# Tuning an antibody Fv against a Sel1 repeat protein

The target is a Sel1 repeat family protein from Sphingomonadales, possibly a single domain: MNPAKAEALYLRALKIREDRRGGLWLPIMWHLALRRHADAMIELADWLSHDNRLDAFGRCADAFSAAGLYRRAFRAGDARAAQHLAMSCFNRNDMAGYRHWLKLGAKAGDPEAVTELSYFETRLPHGAARAIGRARPRQKRDWV

The starting binder is this antibody Fv: VH: EVQLQQSGAELVKPGASVKLSCTASGFTFTNSNIHWVKQRPEQGLEWIGRINPYNGNTKYDPKFQGKATITADTSSNTAYLQLSSLTSEDTAVYYCARGKSLSYWGQGTTLTVSS VL: DIVLTQSQKFMSTSVGDRVSVTCKASQNVRRRLAWYQQKPGQSPKALIYSGVLRYSGVPDRFTGSGSGTDFTLTISNVQSEDLAEYFCQQSNSTPYTFGGGTKLEIK

A model of the two together, with the target as the first chain:
């Protein structure tokens, strides 16, 4: 699908949803998300998770879950998608995972992630910050 | 019909705290973020933060960290903004707004901090 | 923070004219930009979301355009009731930020 046609479909889906004209916006968003449209992935992930609701977030390995969609959006170039994954970790008290996703977002060019990472590290008690900083990402297997 | 009804004007002394309210109707309260925005004539509009009423998750502008506390009560469909250690710089109109794009705004609450 | 600059603080026009209010973002906000109208003594009213989409009930004479860093709100066939201040707002990055506003006067 060419980029201009994809953007036209995306805007149409947003309008349908905002006007509450029924559910035809969902098939359009899924069509785009399955074709690596990053903004569509974010919109679906937001909707599925009710804006980062923990019990509706799912797992990254599930491509149809909010977590899977955020991860795919991040890999498609939306650096800000890493913040959603970080917040999911924060909400489940996985502070090493929180720090991990903020670092990835910052490396990918998200200035908010840089600020949040710095703020997080300066607010923690010394011992707690050190422990989180030593956690390896793979030690947090199955985190979303 | 979506409505956000805000509490009435407040006149408070410096150093005090105040809690402003925003009561929602016409939509499922737990399905939308509620935002708070400060407006002063010379400083324009400033986003304070938001809450997800379903899980209580908040996000704040760092400038308001420690000054503002946003909470929600799902039993009354009401979001709250608490402002602490009030100074004259907190004199403003405060709005609540709903949704990802702040699509609906309350009528505003005027807060005056005066000795 | 993403800075939104509305370079014109004041604009004056006449009924029936076309005016354009500009908003420049300090970094790419994609399509996550909205426009608001605030009449004296009232709360802001949402006009445009996602850079280009009108909310239901907003007259067709209000048109949003642009993406990325350069955005424009165009008001065609200006009416006397369009006397207001117009703000852009980005929701790409927290903290969300607003433009400084453009006051439109009708002669």
């Amino acid at each position: 699908m060419n980029p201009a046609k994809a953007e036209a479909l995306y805007l149409r889906a947003l309008k349908i949803r905002e006007d509450r004209r029924g559910g035809l916006w969902l098939p359009i968003m899924w069509h785009l998300a399955l074709r690596r449209h990053a903004d569509a992935m974010i919109e679906l992930a937001d909707w599925l998770s009710h804006d980062n609701r923990l019990d509706a977030f799912g797992r990254c390995a599930d491509a149809f879950s909010a977590a899977g969609l955020y991860r795919r959006a991040f890999r498609a170039g939306d650096a800000r998608a890493a913040q959603h994954l970080a917040m999911s970790c924060f909400n489940r008290n996985d502070m090493a995972g929180y720090r991990h996703w903020l670092k990835l977002g910052a490396k990918a060019g998200d200035p908010e992630a840089v600020t949040e990472l710095s703020y997080f590290e300066t607010r923690l008690p010394h011992g707690a910050a050190r422990a989180i900083g030593r956690a390896r990402p793979r030690q947090k297997r199955d985190w979303v | 019909e979506v409505q956000l009804q805000q509490s009435g004007a407040e006149l408070v002394k410096p150093g005090a705290s105040v809690k402003l309210s925003c009561t929602a109707s016409g939509f499922t309260f737990t399905n939308s973020n509620i935002h708070w925005v400060k407006q002063r004539p010379e400083q324009g509009l400033e986003w304070i933060g938001r809450i997800n009423p379903y899980n209580g998750n908040t996000k704040y502008d760092p400038k308001f960290q420690g000054k503002a506390t946003i909470t929600a009560d799902t039993s009354s469909n009401t979001a709250y903004l608490q402002l602490s250690s009030l100074t004259s710089e907190d004199t403003a109109v405060y709005y609540c707004a709903r949704g990802k794009s702040l699509s609906y705004w309350g009528q505003g609450t005027t807060l005056t901090v005066s000795s | 923070d993403i800075v939104l600059t509305q370079s014109q603080k004041f604009m004056s026009t006449s009924v029936g004219d076309r005016v354009s209010v500009t908003c420049k973002a300090s970094q790419n906000v994609r399509r996550r930009l909205a426009w608001y109208q605030q009449k004296p003594g009232q709360s802001p009213k949402a006009l445009i979301y996602s850079g280009v989409l009108r909310y239901s009930g907003v007259p067709d004479r209000f048109t949003g355009s642009g993406s990325g860093t350069d955005f424009t709100l165009t008001i065609s066939n200006v009416q006397s009731e369009d006397l207001a201040e117009y703000f852009c707002q980005q929701s790409n990055s927290t903290p969300y930020t607003f433009g400084g506003g453009t006051k439109l006067e009708i002669k």

The site combines a hydrophobic helical patch around Leu11 and Leu14 with acidic residues such as Glu18, Asp39 and Asp46, and the arginines Arg20, Arg53 and Arg80. Binder residues are marked VH or VL; all others are the target's. Numbering runs sequentially along each chain.

Every structure and effect on binding here is computed, not measured. Each candidate adds mutations to the incumbent, the best design so far.

## The VL loops and their VH neighbours

VH serine 103, which grazes Glu18, goes to isoleucine, and VL leucine 53, resting on Leu11 and Leu14, to phenylalanine. True or false: predicted binding falls below the incumbent's.

True, by a wide margin, and no reliable pose emerges. The ring may be too bulky for the leucine patch, though either mutation could be responsible.

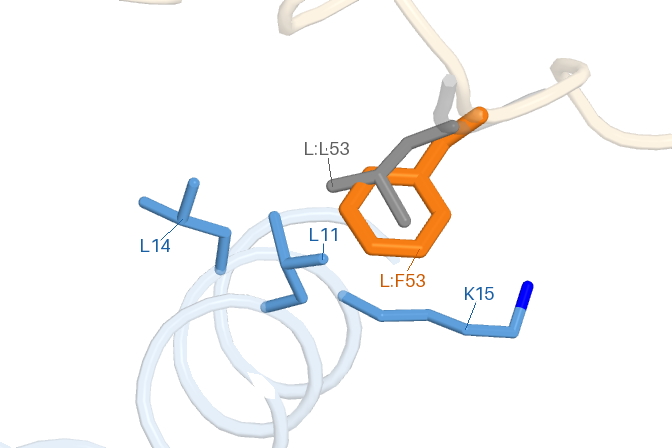
VL leucine 53 (gray) to phenylalanine (orange), with target Leu11, Leu14 and Lys15 (blue). Each close-up shows one of several predicted models, with close polar atoms joined by dashes; the description keeps to bonds found in a majority of the models.

VL Arg30 forms a salt bridge with Asp39, and VL Thr94 hydrogen-bonds to Glu112. How would you rate VL arginine 30 to isoleucine with VL threonine 94 to tyrosine?

Very harmful, most likely: the prediction finds no convincing complex. Removing a positive charge beside acidic residues may contribute.

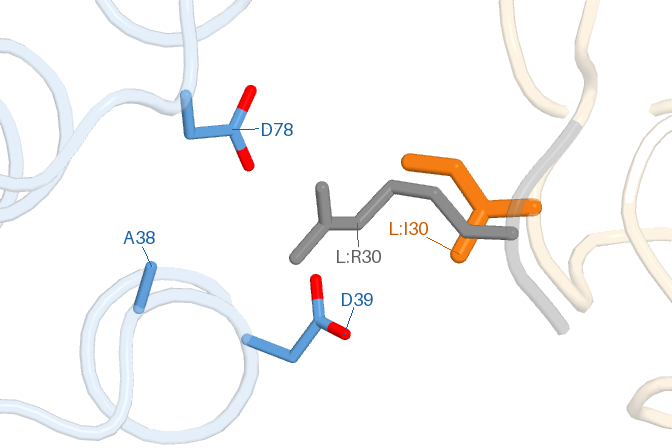
VL arginine 30 to isoleucine, near Asp39 and Asp78.

Take VH asparagine 33 to glutamate, VH asparagine 57 to tyrosine and VL tyrosine 49 to arginine. The originals respectively brush Asp51, hydrogen-bond to Asn91, and lie against Leu14 and Glu18. Is predicted affinity intact?

No, it drops steeply. With no dependable pose, contacts cannot identify the cause.

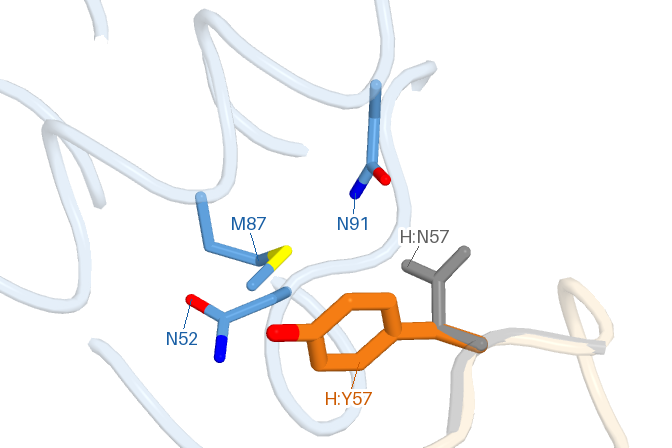
VH asparagine 57 to tyrosine, overlaid on the incumbent's pose near Met87 and Asn91.

VL Arg31 pairs with Glu7 and touches Leu11, while VL Tyr55 leans on Glu18. Does VL arginine 31 to glycine with VL tyrosine 55 to aspartate help or harm?

It harms predicted binding badly, leaving the binder's placement uncertain. Glu18 may repel the aspartate, and glycine offers no side chain for packing.

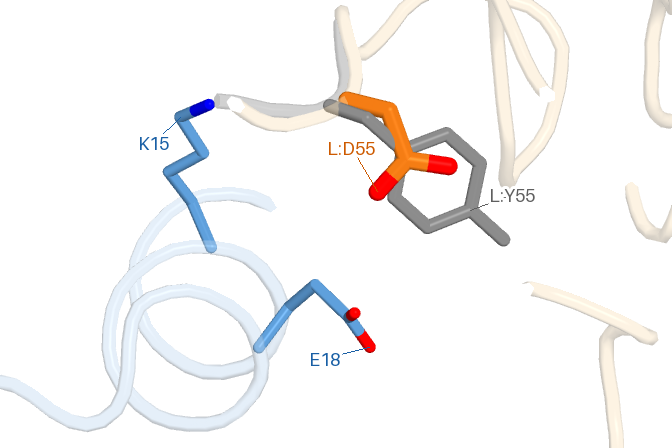
VL tyrosine 55 to aspartate, overlaid on the incumbent's pose near Lys15 and Glu18.

In VL, arginine 30 goes to histidine, leucine 53 to arginine and threonine 94 to asparagine, altering the partners of Asp39, the leucine patch and Glu112. Would you expect a looser hold?

Yes, the modelled hold is far looser, with no trustworthy pose. A charge on the hydrophobic patch is one plausible cause.

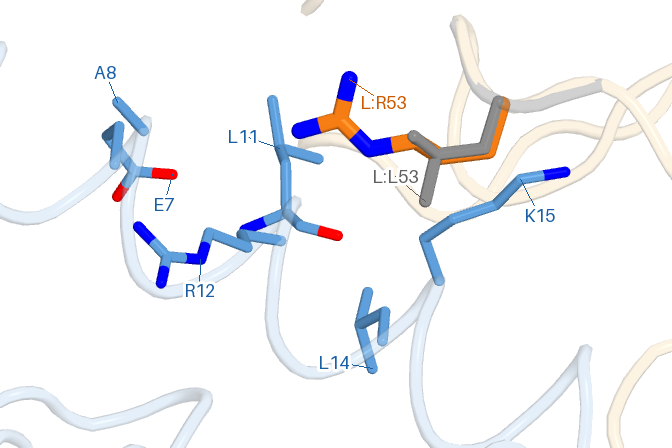
VL leucine 53 to arginine, overlaid on the incumbent's pose near Leu11, Arg12, Leu14 and Lys15.

## CDR-H1, CDR-H2 and the surrounding surface

VH Tyr54 rests on Arg53, and VL Ser56 skims Lys15 and Asp19. Can VH tyrosine 54 to arginine with VL serine 56 to phenylalanine be regarded as beneficial?

No, it is predicted to be detrimental. VH Arg54 settles against His50 and Asp51, hydrogen-bonding to the His50 backbone, while VL Phe56 stays marginal and VL Arg31 leaves Leu11. Repulsion from Arg53 may drive the shift.

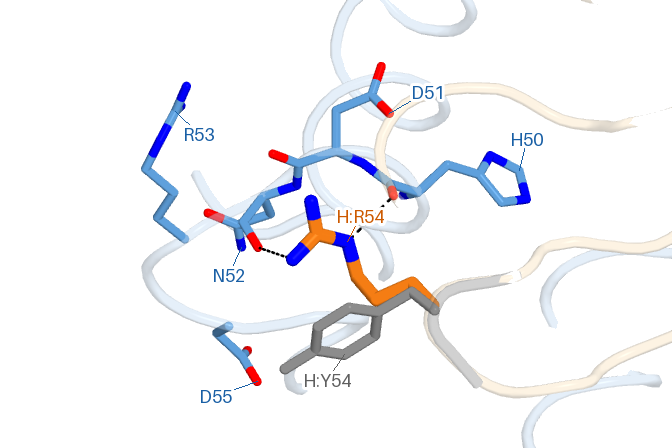
VH tyrosine 54 to arginine, near His50, Asp51 and Arg53.

In VH, asparagine 55 goes to aspartate, asparagine 57 to leucine and serine 103 to threonine. The first grazes Asn52 and Arg53, the second bonds to Asn91, and the third brushes Glu18. True or false: this candidate binds less well.

False; it is predicted to bind about as well, so the incumbent stays. VH Asp55 meets Arg53 and VH Leu57 meets Trp143, while VL Arg32 trades Asp39 and Asp78 for Glu43. Gains and losses may cancel.

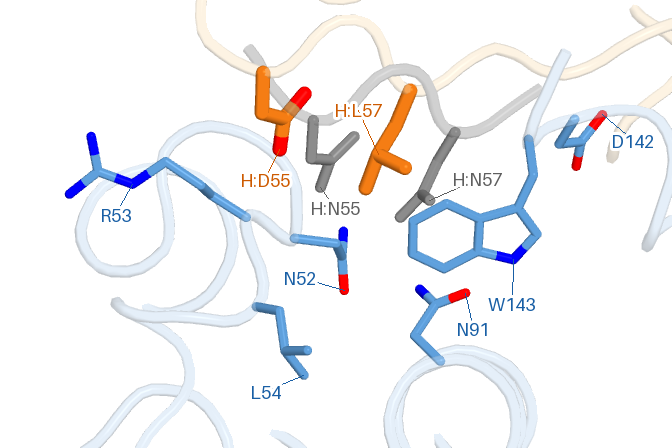
VH asparagine 57 to leucine and VH asparagine 55 to aspartate, near Arg53, Asn91 and Trp143.

How would you rate VH asparagine 33 to aspartate, beside Asp51, together with VL tyrosine 49 to leucine, over Leu14 and Glu18?

Harmful, the prediction suggests. VH Asp33 finds no steady partner, and VL Leu49 keeps Glu18 but loses Leu14. Reduced helix coverage, or an acid near Asp51, could be the cost.

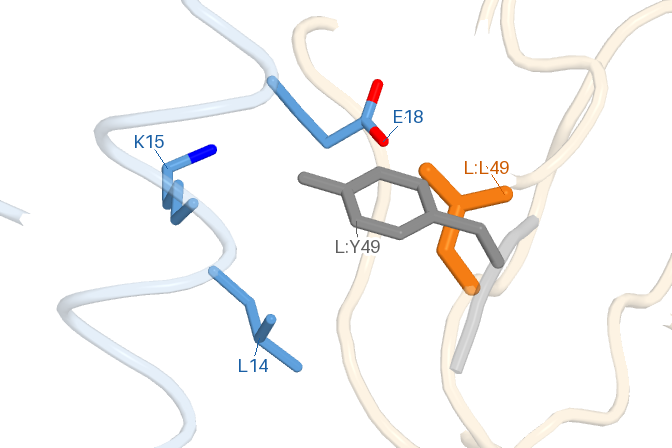
VL tyrosine 49 to leucine, near Leu14, Lys15 and Glu18.

VH Asn33 and VL Ser93 only skim Asp51 and Arg80, respectively. Does VH asparagine 33 to histidine with VL serine 93 to glutamine leave affinity intact?

Yes, computed affinity is about the same, and neither mutation is kept. VH His33 brushes His50 and VL Gln93 brushes Glu112, probably too lightly to matter.

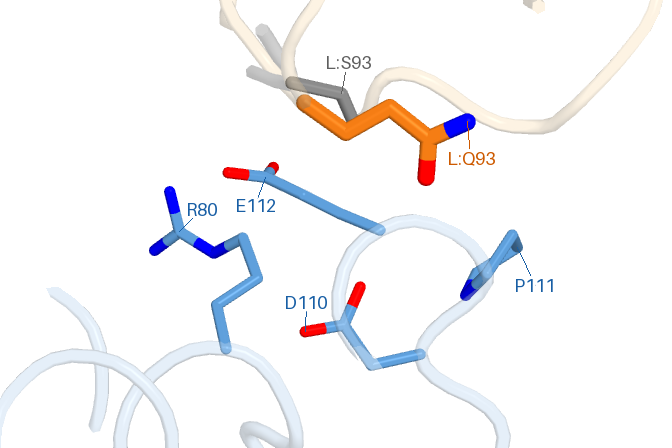
VL serine 93 to glutamine, near Arg80 and Glu112.

VH asparagine 31, grazing His50, goes to leucine; VH asparagine 55, grazing Asn52 and Arg53, to tyrosine; and VL arginine 31, on Glu7 and Leu11, to tyrosine. Does this help or harm?

Neither, really, in the prediction, and the incumbent stands. VH Leu31 has no steady contact, VH Tyr55 engages His50 and Arg53, and VL Tyr31 covers Glu7, Tyr10 and Leu11. Added packing may offset the lost Glu7 salt bridge.

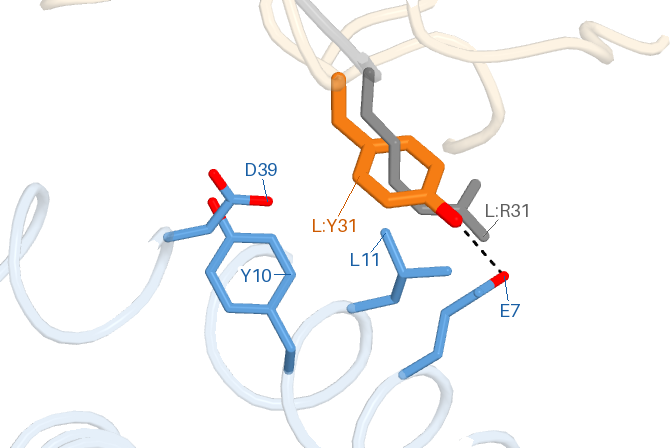
VL arginine 31 to tyrosine, near Glu7, Tyr10 and Leu11.

## Around CDR-L3 and CDR-H3

VH Asn31 lightly touches His50, as VL Ser93 does Arg80. Would you expect VH asparagine 31 to valine with VL serine 93 to proline to loosen the hold?

Yes, the modelled hold loosens. Both new residues remain peripheral, and despite fresh hydrogen bonds elsewhere, VL Arg31 loses Leu11 and VL Arg32 loses Asp78. Proline may reshape its loop unfavorably.

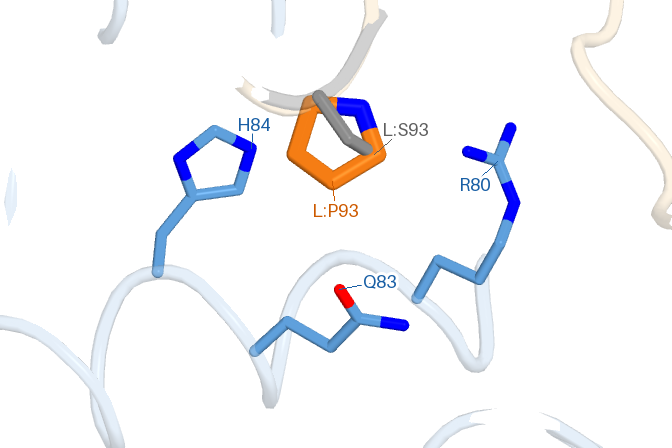
VL serine 93 to proline near Arg80 and Gln83, with the incumbent overlaid on the new pose.

VL Tyr55 lies against Glu18, and VL Thr94 bonds to Glu112. Is VL tyrosine 55 to valine with VL threonine 94 to valine beneficial?

Yes, predicted binding improves, and this becomes the incumbent. VL Val55 has no steady partner and VL Val94 merely grazes Asp142, so their own contacts explain little. The shifted pose may matter more: VH Asn57 bonds to target Asp55, VH Ser103 bonds to Glu18, and VH Lys100 swaps Glu43 for Asp51, although VL Arg30 loses Asp39.

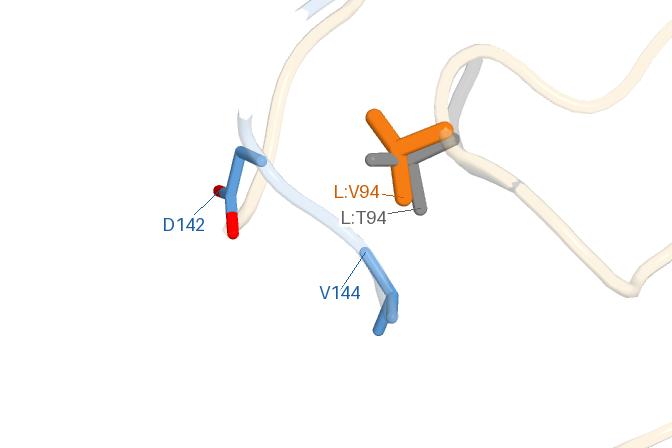
VL threonine 94 to valine near Asp142 and Val144, with the previous binder overlaid on the new pose.

VH Ser32 has no stable contact, while VH Ser103 now bonds to Glu18. How would you rate VH serine 32 to aspartate with VH serine 103 to aspartate?

Most likely beneficial, by the prediction, and both carry forward. Each aspartate forms a salt bridge with Arg20, which plausibly outweighs the repulsion between VH Asp103 and Glu18.

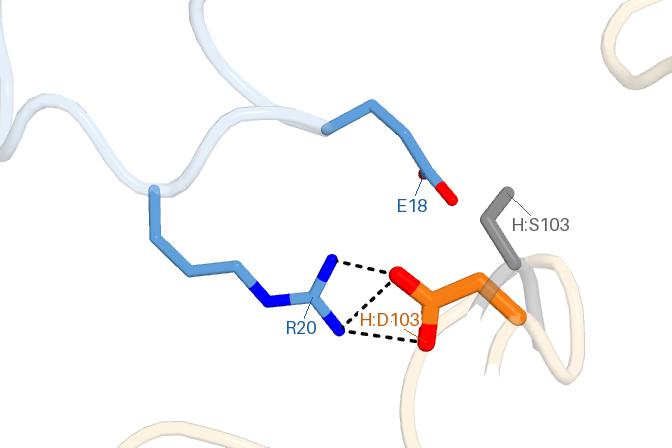
VH serine 103 to aspartate, near Glu18 and Arg20.

VH asparagine 55, skimming target Asn52 and Asp55, goes to aspartate; VH glycine 99, skimming Arg20, to alanine; and the unpartnered VL valine 55 back to tyrosine. Is affinity unchanged?

No, predicted affinity rises, and all three are kept. VH Asp55 forms a salt bridge with Arg53, VL Tyr55 packs against and hydrogen-bonds to Glu18, and VH Ala99 stays marginal. VH Arg50 and VH Lys59 also pair with Asp51, while VH Tyr54 leaves Arg53. Better charge matching is a likely reason, though no single mutation can take the credit.

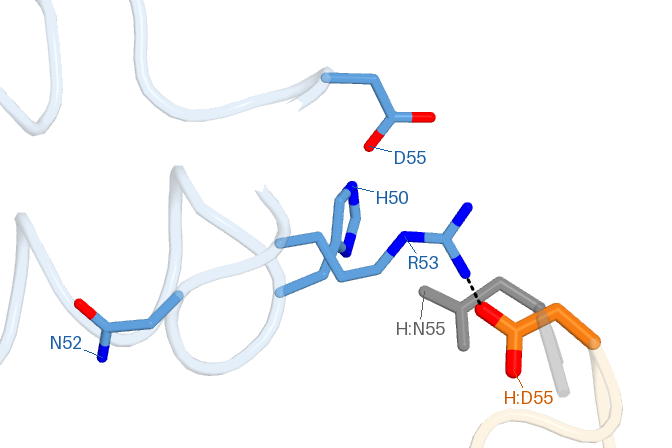
VH asparagine 55 to aspartate, near target Asn52, Arg53 and Asp55.

## The whole interface

The best design carries VH Asp32, VH Asp55, VH Ala99, VH Asp103 and VL Val94, and is predicted to bind far better than the start, in a confidently modelled pose: VH: EVQLQQSGAELVKPGASVKLSCTASGFTFTNDNIHWVKQRPEQGLEWIGRINPYDGNTKYDPKFQGKATITADTSSNTAYLQLSSLTSEDTAVYYCARAKSLDYWGQGTTLTVSS VL: DIVLTQSQKFMSTSVGDRVSVTCKASQNVRRRLAWYQQKPGQSPKALIYSGVLRYSGVPDRFTGSGSGTDFTLTISNVQSEDLAEYFCQQSNSVPYTFGGGTKLEIK

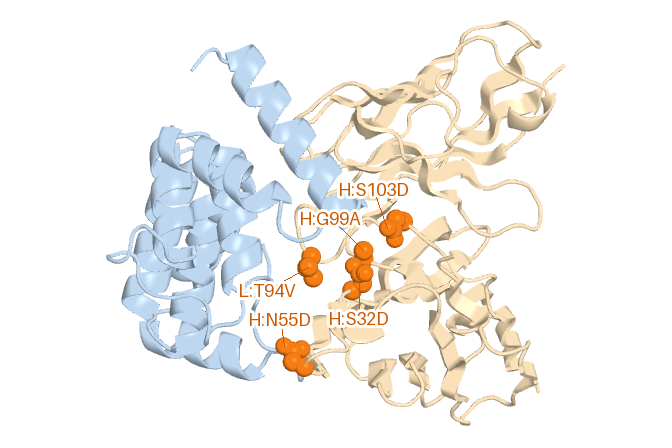
The final complex, with the target pale blue, the binder pale orange and the mutated side chains as orange spheres.

The predictions favor matched charges around a small hydrophobic patch. Acids suit VH 32 and VH 103, facing Arg20, and VH 55, facing Arg53. Basic side chains suit VH 50 and VH 59 at Asp51, VH 100 and VL 32 near Asp46, and VL 30 at Asp78. Along the helix, they favor aliphatic VL Val52 and VL Leu53 on Leu11, tyrosines at VL 49 and VL 55 beside Glu18, and arginine or tyrosine at VL 31.

The warnings are less certain, because every mutation comes in company. The predictions disfavor candidates that replace VL Arg30, VL Tyr49 or VL Leu53, or that put an acid at VH 33 or VL 55, arginine at VH 54, glycine at VL 31 or proline at VL 93.